The site on this Arm DNA-binding domain-containing protein from Campylobacterales posed a mixed chemical problem. Exposed strand edges offered backbone hydrogen bonds, but the side chains around them alternated between nonpolar groups and charges, most of them positive. A binder had to lie along that backbone while accommodating both. Nothing here came from a binding measurement; every structure and every effect was predicted by computation.

Target sequence: MARTIAPLTNIEIKSAKSKEKDYKLFDGGGLFILVVKSGGKRWRLKYRFNNKEKVLSIGTYPVLSLKDAREIRDNYKNLIAKGIDPIEQKK

Starting design, a 92-residue minibinder: DLRIEVDEDEIRIYDEDTNELVADTEGIRKAEAVREGDDEYRLRIYIADPDGDLNGYAVVVNREELRAVLQILLEQPQIDPDELREILEAIQ

The two are predicted to dock like this:
């Protein structure tokens, strides 16, 4: 069989529990949620710019919902498509 | 994005954009599954990144596909079999 990865669901994110180590759950399009061992959940975006992989912090769950994080990802990906590095824009 | 392919005895994971092999059966460290529907399961597999962090990716599969994946993973010494066996028993 062959399958593309499935997007995250709200239930997966809400029910994700901290473990002995930080771990990541991927939504697709570079968006992932970092489940921190101390108990927090943080949205991040993995992307490439000028042949370098970079990671951008978006914000914290549940203040930012899955829908919010996807909208922010899409906005940053639009900047990347225009040749603008989102990390530099935050300065 | 990633694509997951499952053959008779083997799981291969490719980058959809570059078609590079990102991981195979030996790169998988953990798997979890939750029933989402009548014949629908969300299988999540975890792969270690270069920093040692587990990266979880989900796929939606039916019962027979889930059984096939779990049977491959049960033969892997790097994966704790207890949770996998519980899932297999639950989907009989």
């Amino acid at each position: 069989m062959a399958r593309t990865i499935a997007p995250l669901t709200n239930i997966e994110i809400k029910s994700a529990k901290s473990k002995e180590k930080d771990y990541k759950l991927f939504d697709g399009g570079g968006l992932f949620i970092l489940v921190v061992k101390s108990g927090g959940k943080r949205w991040r975006l993995k992307y490439r710019f000028n042949n370098k992989e970079k990671v951008l912090s978006i914000g914290t769950y549940p203040v930012l919902s899955l829908k919010d994080a996807r909208e922010i990802r899409d906005n940053y990906k639009n900047l990347i498509a225009k040749g603008i590095d989102p990390i530099e824009q935050k300065k | 994005d990633l694509r997951i392919e499952v053959d008779e005895d083997e799981i291969r994971i490719y980058d959809e954009d570059t078609n590079e092999l990102v991981a195979d059966t030996e790169g998988i460290r953990k798997a979890e599954a939750v029933r989402e529907g009548d014949d629908e399961y969300r299988l999540r597999i975890y792969i270690a990144d270069p920093d040692g962090d587990l990266n979880g990716y989900a796929v939606v599969v039916n019962r027979e596909e889930l059984r096939a994946v779990l049977q491959i993973l049960l033969e892997q010494p790097q994966i704790d079999p207890d949770e996998l066996r519980e899932i297999l028993e639950a989907i009989q």

In the starting model, the binder's first strand and the loop before it paired with the target's N-terminal stretch, from Met1 to Ile5. Its fifth strand made backbone hydrogen bonds to target Lys24, Phe26, Ala6 and Arg3, while two arginines on its fourth strand reached target Glu12. Every substitution below was made in the binder, and each round was compared with the parent, the best design up to that point.

Round 1 put asparagine in place of Arg42 and tryptophan in place of Asn55, and gave a poorer predicted binder. Arg42, on the fourth strand, had formed a salt bridge with target Glu12 and a hydrogen bond to the target's Pro7 backbone; asparagine managed only a hydrogen bond to Glu12. On the fifth strand, tryptophan left target Phe26 for target Lys24 and Phe32, and binder Asp49 lost its salt bridge to Lys24. Either substitution could have been responsible. The starting design remained the parent.

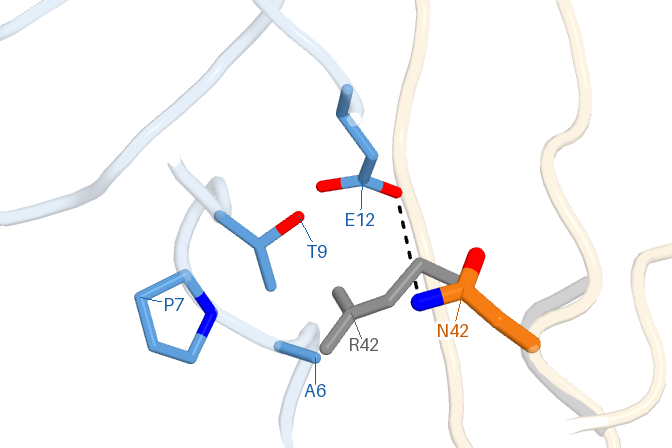
Asparagine in place of Arg42 near target Pro7 and Glu12, with the old side chain gray, the new one orange and target residues blue. Dashes in these pictures mark polar contacts in a single prediction; some don't hold up in repeat predictions, and the text doesn't count them.

Round 2 combined leucine in place of Ile13, alanine in place of Asn55 and isoleucine in place of Val60. Predicted binding was stronger. Position 13 made no lasting target contact with either residue. Alanine still touched target Phe26, and the larger Ile60 added a nonpolar contact with target Ala6 while keeping the backbone bond to target Arg3. Binder Asp51 also gained a salt bridge to target Lys24. The fifth strand may have fitted more closely, though no single substitution could be credited. All three were carried forward.

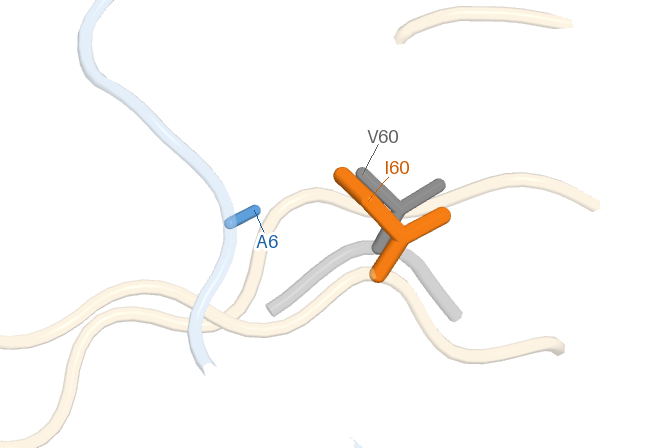
Isoleucine in place of Val60, beside target Ala6.

Round 3, with valine in place of Arg3 and leucine in place of Arg42, left predicted binding about the same. Valine, on the first strand, settled against target Ala2 and Arg3, whereas the binder's arginine had hardly reached the target. Leu42 gave up both the salt bridge to target Glu12 and the bond to the Pro7 backbone. Either those interactions were dispensable or the valine compensated. Neither was kept.

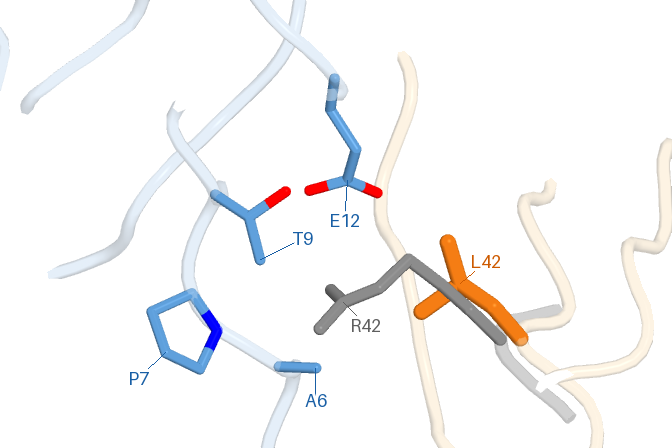
Leucine in place of Arg42, with target Ala6, Pro7, Thr9 and Glu12.

In round 4, serine in place of Asp7 and leucine in place of Asp53 produced a predicted gain. Loop position 7 stayed out of steady contact. Asp53, on the fifth strand, had sat close to target Asp22, a like charge. Leucine lay against the same target residues, Asp22 and Lys24, without that repulsion, a plausible reason for the gain. Binder Ala55 now reached Lys24 too. This design became the parent.

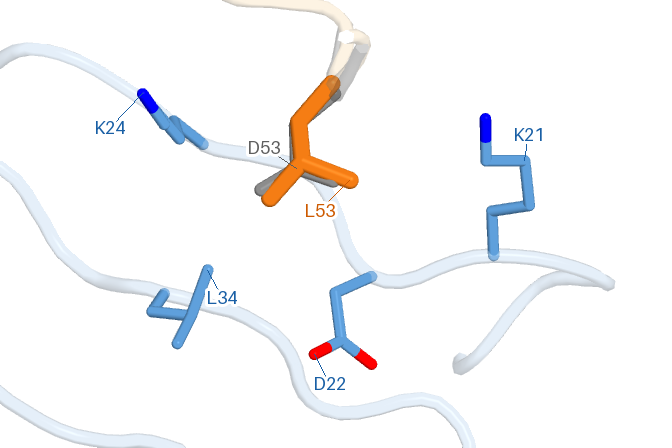
Leucine in place of Asp53, among target Lys21, Asp22, Lys24 and Leu34.

Round 5 tried alanine in place of both Leu2 and Val6, with no appreciable predicted change. The backbone hydrogen bonds to target Ile5 and Met1 survived, and each alanine touched its partner residue. This edge appeared to rely more on main-chain pairing than on large side chains. The parent was retained.

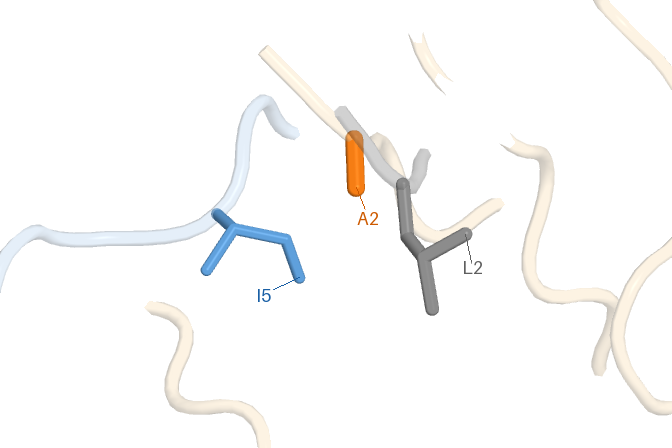
Alanine in place of Leu2, next to target Ile5.

Round 6 introduced tyrosine in place of Asp1, phenylalanine in place of Ile4 and phenylalanine in place of Arg42. The design was predicted to bind far worse and was dropped. Tyrosine traded a hydrogen bond to the target's Gly29 backbone for contact with Gly28 and Gly29. Phe4 kept its strand pairing and touched target Met1, while Phe42 lay against target Ala6 and Glu12 without arginine's polar bonds. Since round 3 had tolerated losing those bonds, aromatic bulk at one or more of these positions was a reasonable suspect.

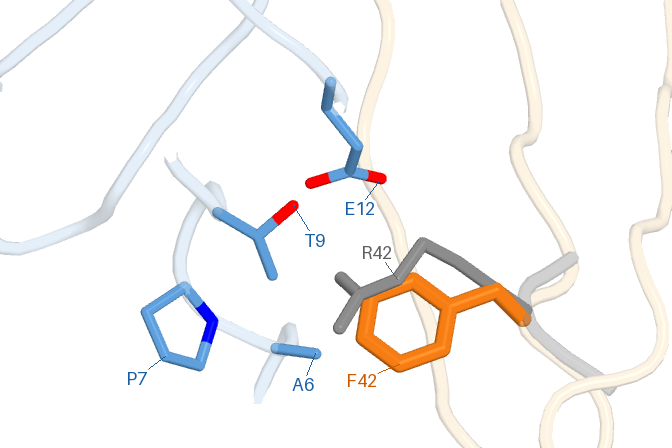
Phenylalanine in place of Arg42, near target Ala6, Pro7 and Glu12.

Glutamate in place of Leu2 and isoleucine in place of Val59, in round 7, were predicted to stabilize the complex. Glutamate preserved the backbone pairing with target Ile5, rested against that residue and added a hydrogen bond to the target's Gly29 backbone. Isoleucine made firm contact with target Arg3, which valine had only grazed. Binder residues 1, 4 and 5 gained contacts along the target's N-terminal stretch, although binder Glu16 left target Thr4. Both substitutions entered the parent, their shares of the gain unresolved.

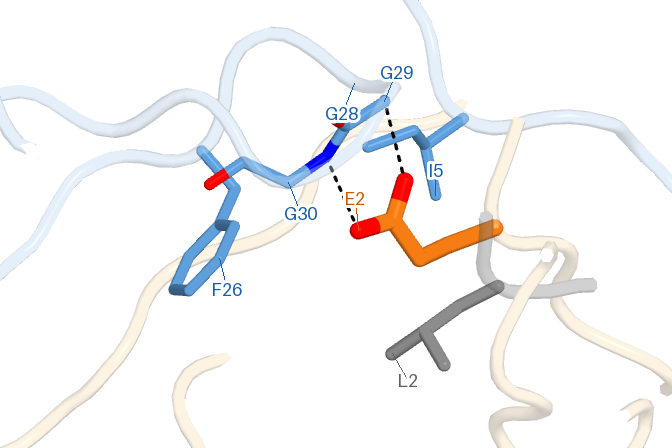
Glutamate in place of Leu2, with target Ile5, Phe26 and Gly28 to Gly30.

Round 8 placed tyrosine at Glu2 and glutamate at Asp51, for a predicted loss. The ring touched target Ile5 and Phe26 but did not reproduce the hydrogen bond to Gly29. In the loop before the fifth strand, Glu51 lost aspartate's salt bridge to target Lys24 despite carrying the same charge, and binder Leu53 slipped off that lysine as well. Added ring contact apparently did not cover these losses, and the parent stood.

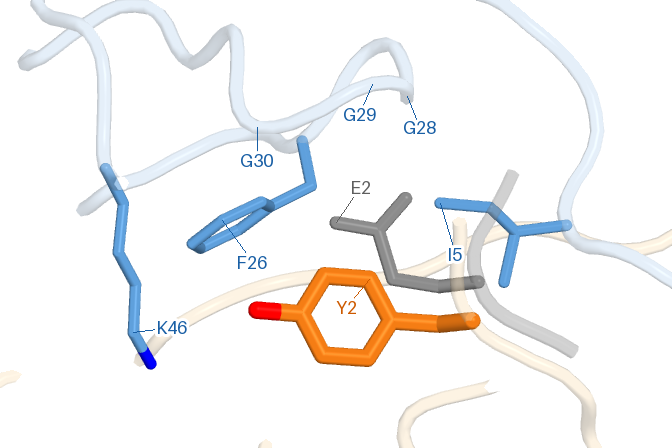
Tyrosine in place of Glu2, near target Ile5, Phe26 and Gly29.

Round 9 used aspartate in place of Glu2, isoleucine in place of Leu54 and arginine in place of Ala58. Predicted binding was much weaker. The shorter acid lost the bond to target Gly29 and the side-chain contact with Ile5. Ile54 added contact with target Tyr23, and Arg58 reached target Leu8, the Phe26 backbone and Glu12, forming a salt bridge. These additions did not explain so large a loss, though a long side chain may have crowded the space that alanine occupied. The design was discarded.

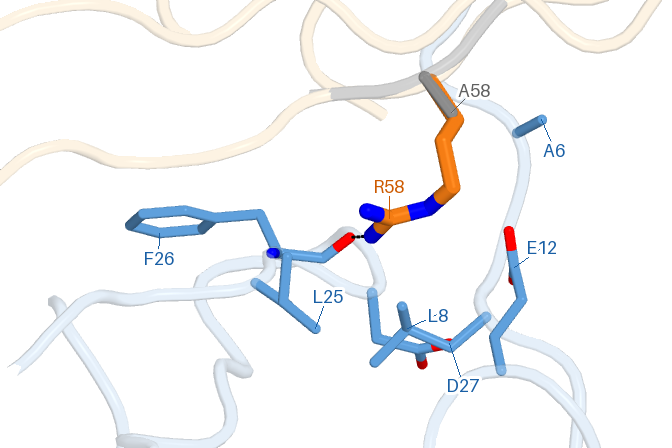
Arginine in place of Ala58, among target Ala6, Leu8, Glu12 and Phe26.

Predicted binding held level in round 10, with glutamine in place of Asp1 and asparagine in place of Glu32. Glutamine touched target Thr4 as aspartate had. Asn32, on the third strand, lost the salt bridge to target Lys19, suggesting that this ion pair contributed little. The parent was unchanged.

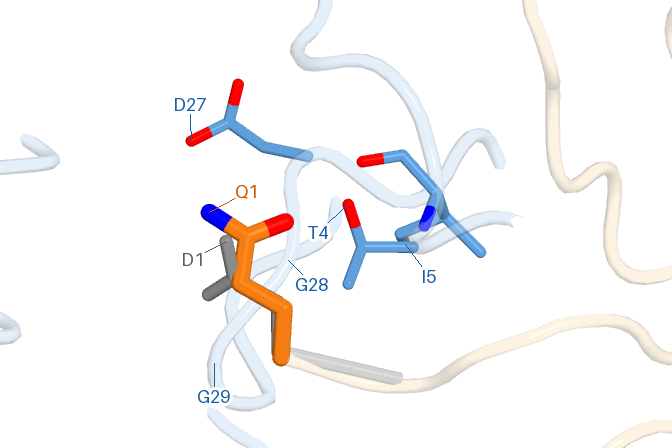
Glutamine in place of Asp1, near target Thr4, Gly28 and Gly29.

Round 11 brought aspartate in place of Glu16, arginine in place of Lys30 and glutamate in place of Leu54, and was neither a predicted gain nor a loss. Loop residue 16 lost a salt bridge to target Lys77, and position 30 still held a positive charge near target Lys19. Glu54 maintained the backbone bond to target Lys24, which seemed to matter more than the side chain there. None was adopted.

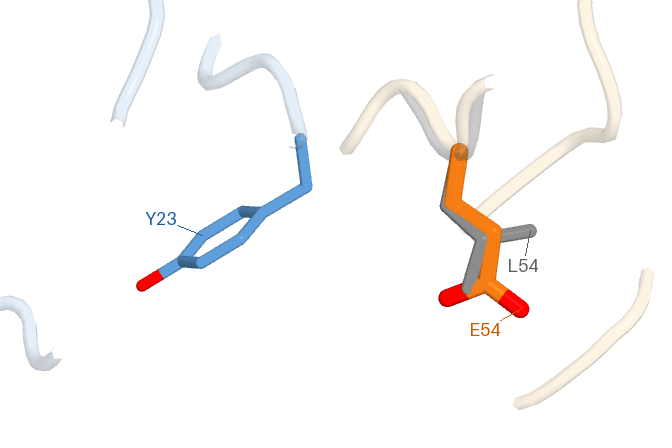
Glutamate in place of Leu54, beside target Tyr23.

With glycine in place of Asp17 and leucine in place of Asp49, round 12 was predicted to bind about as well as the parent, which was kept. Glycine removed a salt bridge from the binder's loop to target Lys77. On the fourth strand, leucine exchanged a salt bridge with target Lys24 for nonpolar contact. A lysine's long hydrocarbon stem can accept such a neighbor, and binder Asp51 remained to pair with its charge.

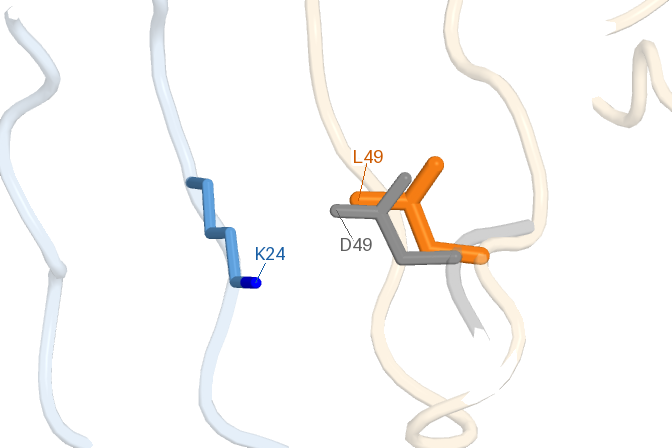
Leucine in place of Asp49, next to target Lys24.

Round 13, glutamate in place of Arg44 and methionine in place of Leu53, was predicted to destabilize the complex. Arg44, on the fourth strand, had bridged to target Glu12 and lain against target Leu25. Glutamate lost both interactions and set one acid near another, the likelier cause. Methionine extended leucine's contacts to target Tyr23 and Leu34, and binder Glu2 lost its bond to target Gly29. Both substitutions were left behind.

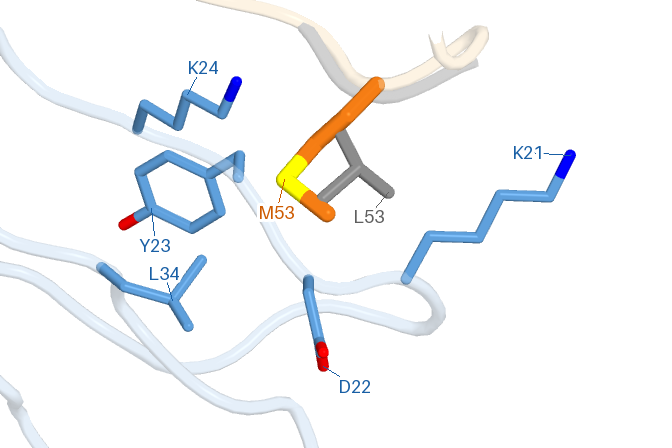
Methionine in place of Leu53, among target Asp22, Tyr23, Lys24 and Leu34.

Lysine in place of Glu2 and phenylalanine in place of Leu53 made round 14 a poorer predicted binder. Lysine retained only the backbone pairing with target Ile5; its amine cannot accept a hydrogen bond as a carboxylate does, and the Gly29 bond disappeared. Phenylalanine met the same target residues as leucine, Asp22 and Lys24, so its size brought no new partner. The parent stayed.

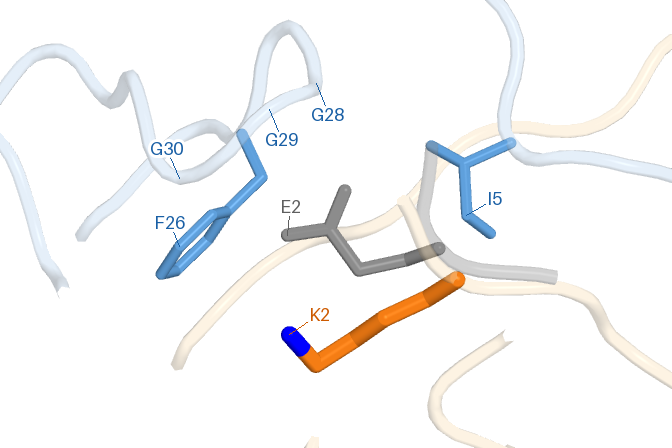
Lysine in place of Glu2, with target Ile5, Phe26 and Gly29.

Round 15 tested asparagine in place of Asp17 and aspartate in place of Gly56. The predicted loss was large, and the design was rejected. Asn17 gave up the salt bridge to target Lys77, but round 12 had tolerated that, which pointed toward position 56. Aspartate kept the backbone bonds to target Lys24 and Phe26 while pressing a charged side chain against target Leu25. Binder Arg44 and Tyr46 both lost contact with that leucine, so glycine had probably been leaving room for them.

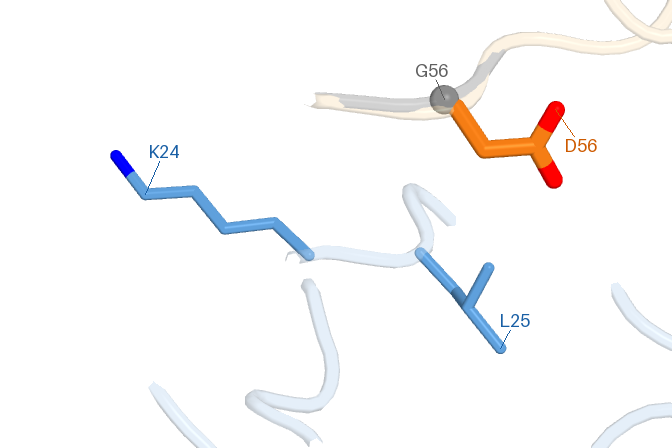
Aspartate in place of Gly56, beside target Lys24 and Leu25.

Round 16 altered the fifth strand with serine in place of Leu54, methionine in place of Ala55 and leucine in place of Ile59, and was predicted to bind much worse. Ser54 kept its backbone bond. Methionine touched target Lys24 and Phe26 as alanine had, but binder Asp51 and Leu53 lost their hold on Lys24, perhaps displaced by the larger residue. Leu59 only brushed target Arg3. The causes could not be separated, and nothing was carried forward.

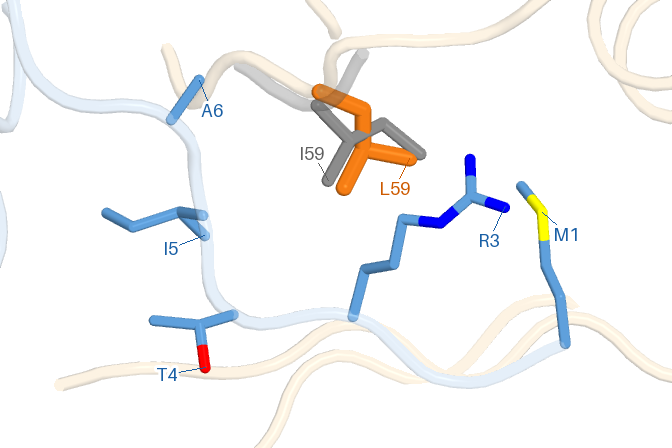
Leucine in place of Ile59, along target Met1 and Arg3 to Ala6.

In round 17, glycine in place of Asp1 and asparagine in place of Asp80 had little predicted effect. Glycine lost the contact with target Thr4, and loop position 80 had no steady partner before or after. Neither acid seemed important, and the parent was retained.

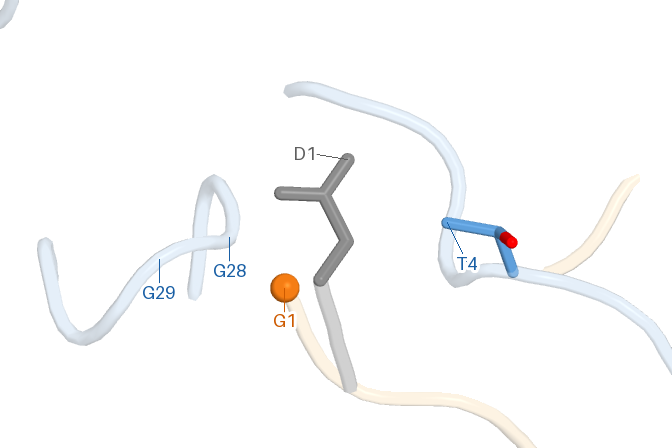
Glycine in place of Asp1, near target Thr4, Gly28 and Gly29.

Round 18 restored two starting residues, with leucine in place of Glu2 and aspartate in place of Leu53. Predicted binding was weaker, so the parent stood. The bond to target Gly29 vanished, along with several contacts on the target's N-terminal stretch, and an acid again lay against target Asp22. This supported a contribution from at least one of Glu2 and Leu53.

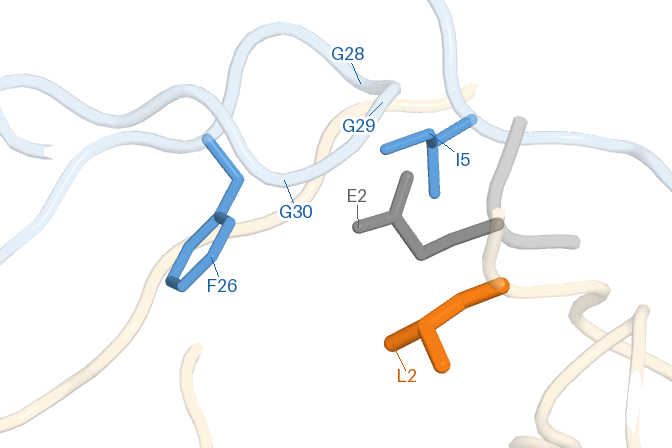
Leucine in place of Glu2, with target Ile5, Phe26 and Gly29.

Round 19 put tryptophan in place of Arg44 and leucine in place of Tyr57, resulting in a predicted loss. Tryptophan covered target Leu8, Glu12 and Leu25 but could not form a salt bridge, and binder Tyr46 lost contact with Leu25. Leu57 touched target Ile5 and Phe26 as tyrosine had, while binder Glu2 lost its bond to target Gly29. As in round 13, removing Arg44 may have cost Glu12 a useful partner. Neither substitution was kept.

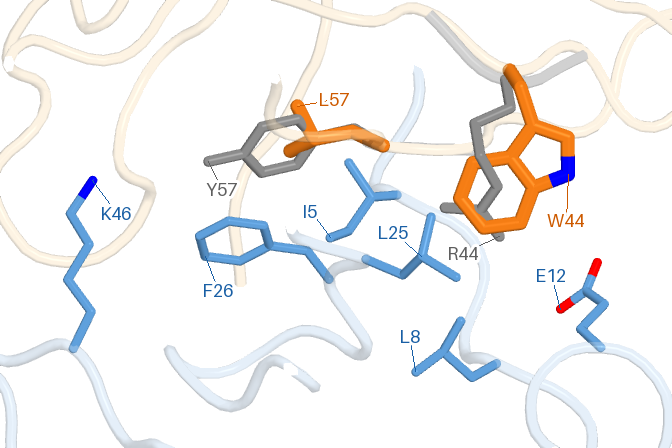
Tryptophan in place of Arg44 and leucine in place of Tyr57, with target Ile5, Leu8, Glu12, Leu25 and Phe26.

The best design overall came from round 7. It carried Glu2, Ser7, Leu13, Leu53, Ala55, Ile59 and Ile60, had a confidently modelled interface, and was a far better predicted binder than the start.

Final sequence: DERIEVSEDEIRLYDEDTNELVADTEGIRKAEAVREGDDEYRLRIYIADPDGLLAGYAIIVNREELRAVLQILLEQPQIDPDELREILEAIQ

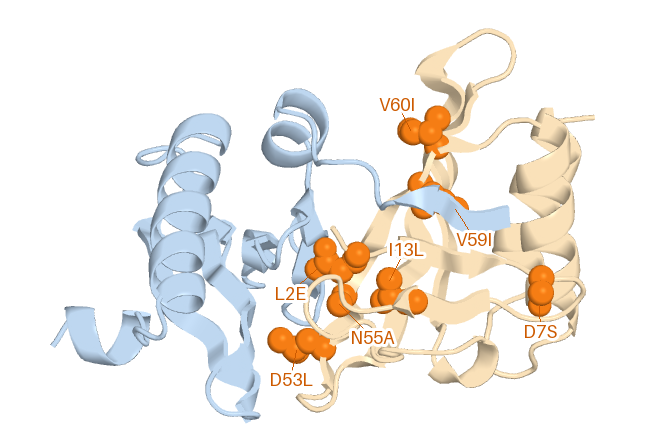
The whole final complex, with the target pale blue, the binder pale orange and side chains that differ from the start as orange spheres.

The predictions favored a binder held by backbone pairing: positions 2, 4 and 6 along the target's N-terminal stretch, and positions 54, 56 and 58 against target Lys24, Phe26 and Ala6. Because substitutions always came in groups, the side-chain preferences remained inferences. They pointed to small residues at the center of the fifth strand, namely Ala55, Gly56 and Ala58, with leucine at 53 beside target Asp22 and isoleucines at 59 and 60 against target Arg3 and Ala6. The favored polar partners were Glu2, long enough to reach the target's Gly29 backbone, Arg44 for target Glu12, and Asp51 for target Lys24.

Salt bridges to target Lys19 and Lys77 appeared optional, and binder positions 1, 42, 49 and 54 each tolerated some change. The predictions argued against acids facing target Glu12 or Asp22, bulk at binder positions 55, 56 and 58, and several aromatic rings added at once. Larger side chains often touched more of this target in designs that were nonetheless predicted to bind worse.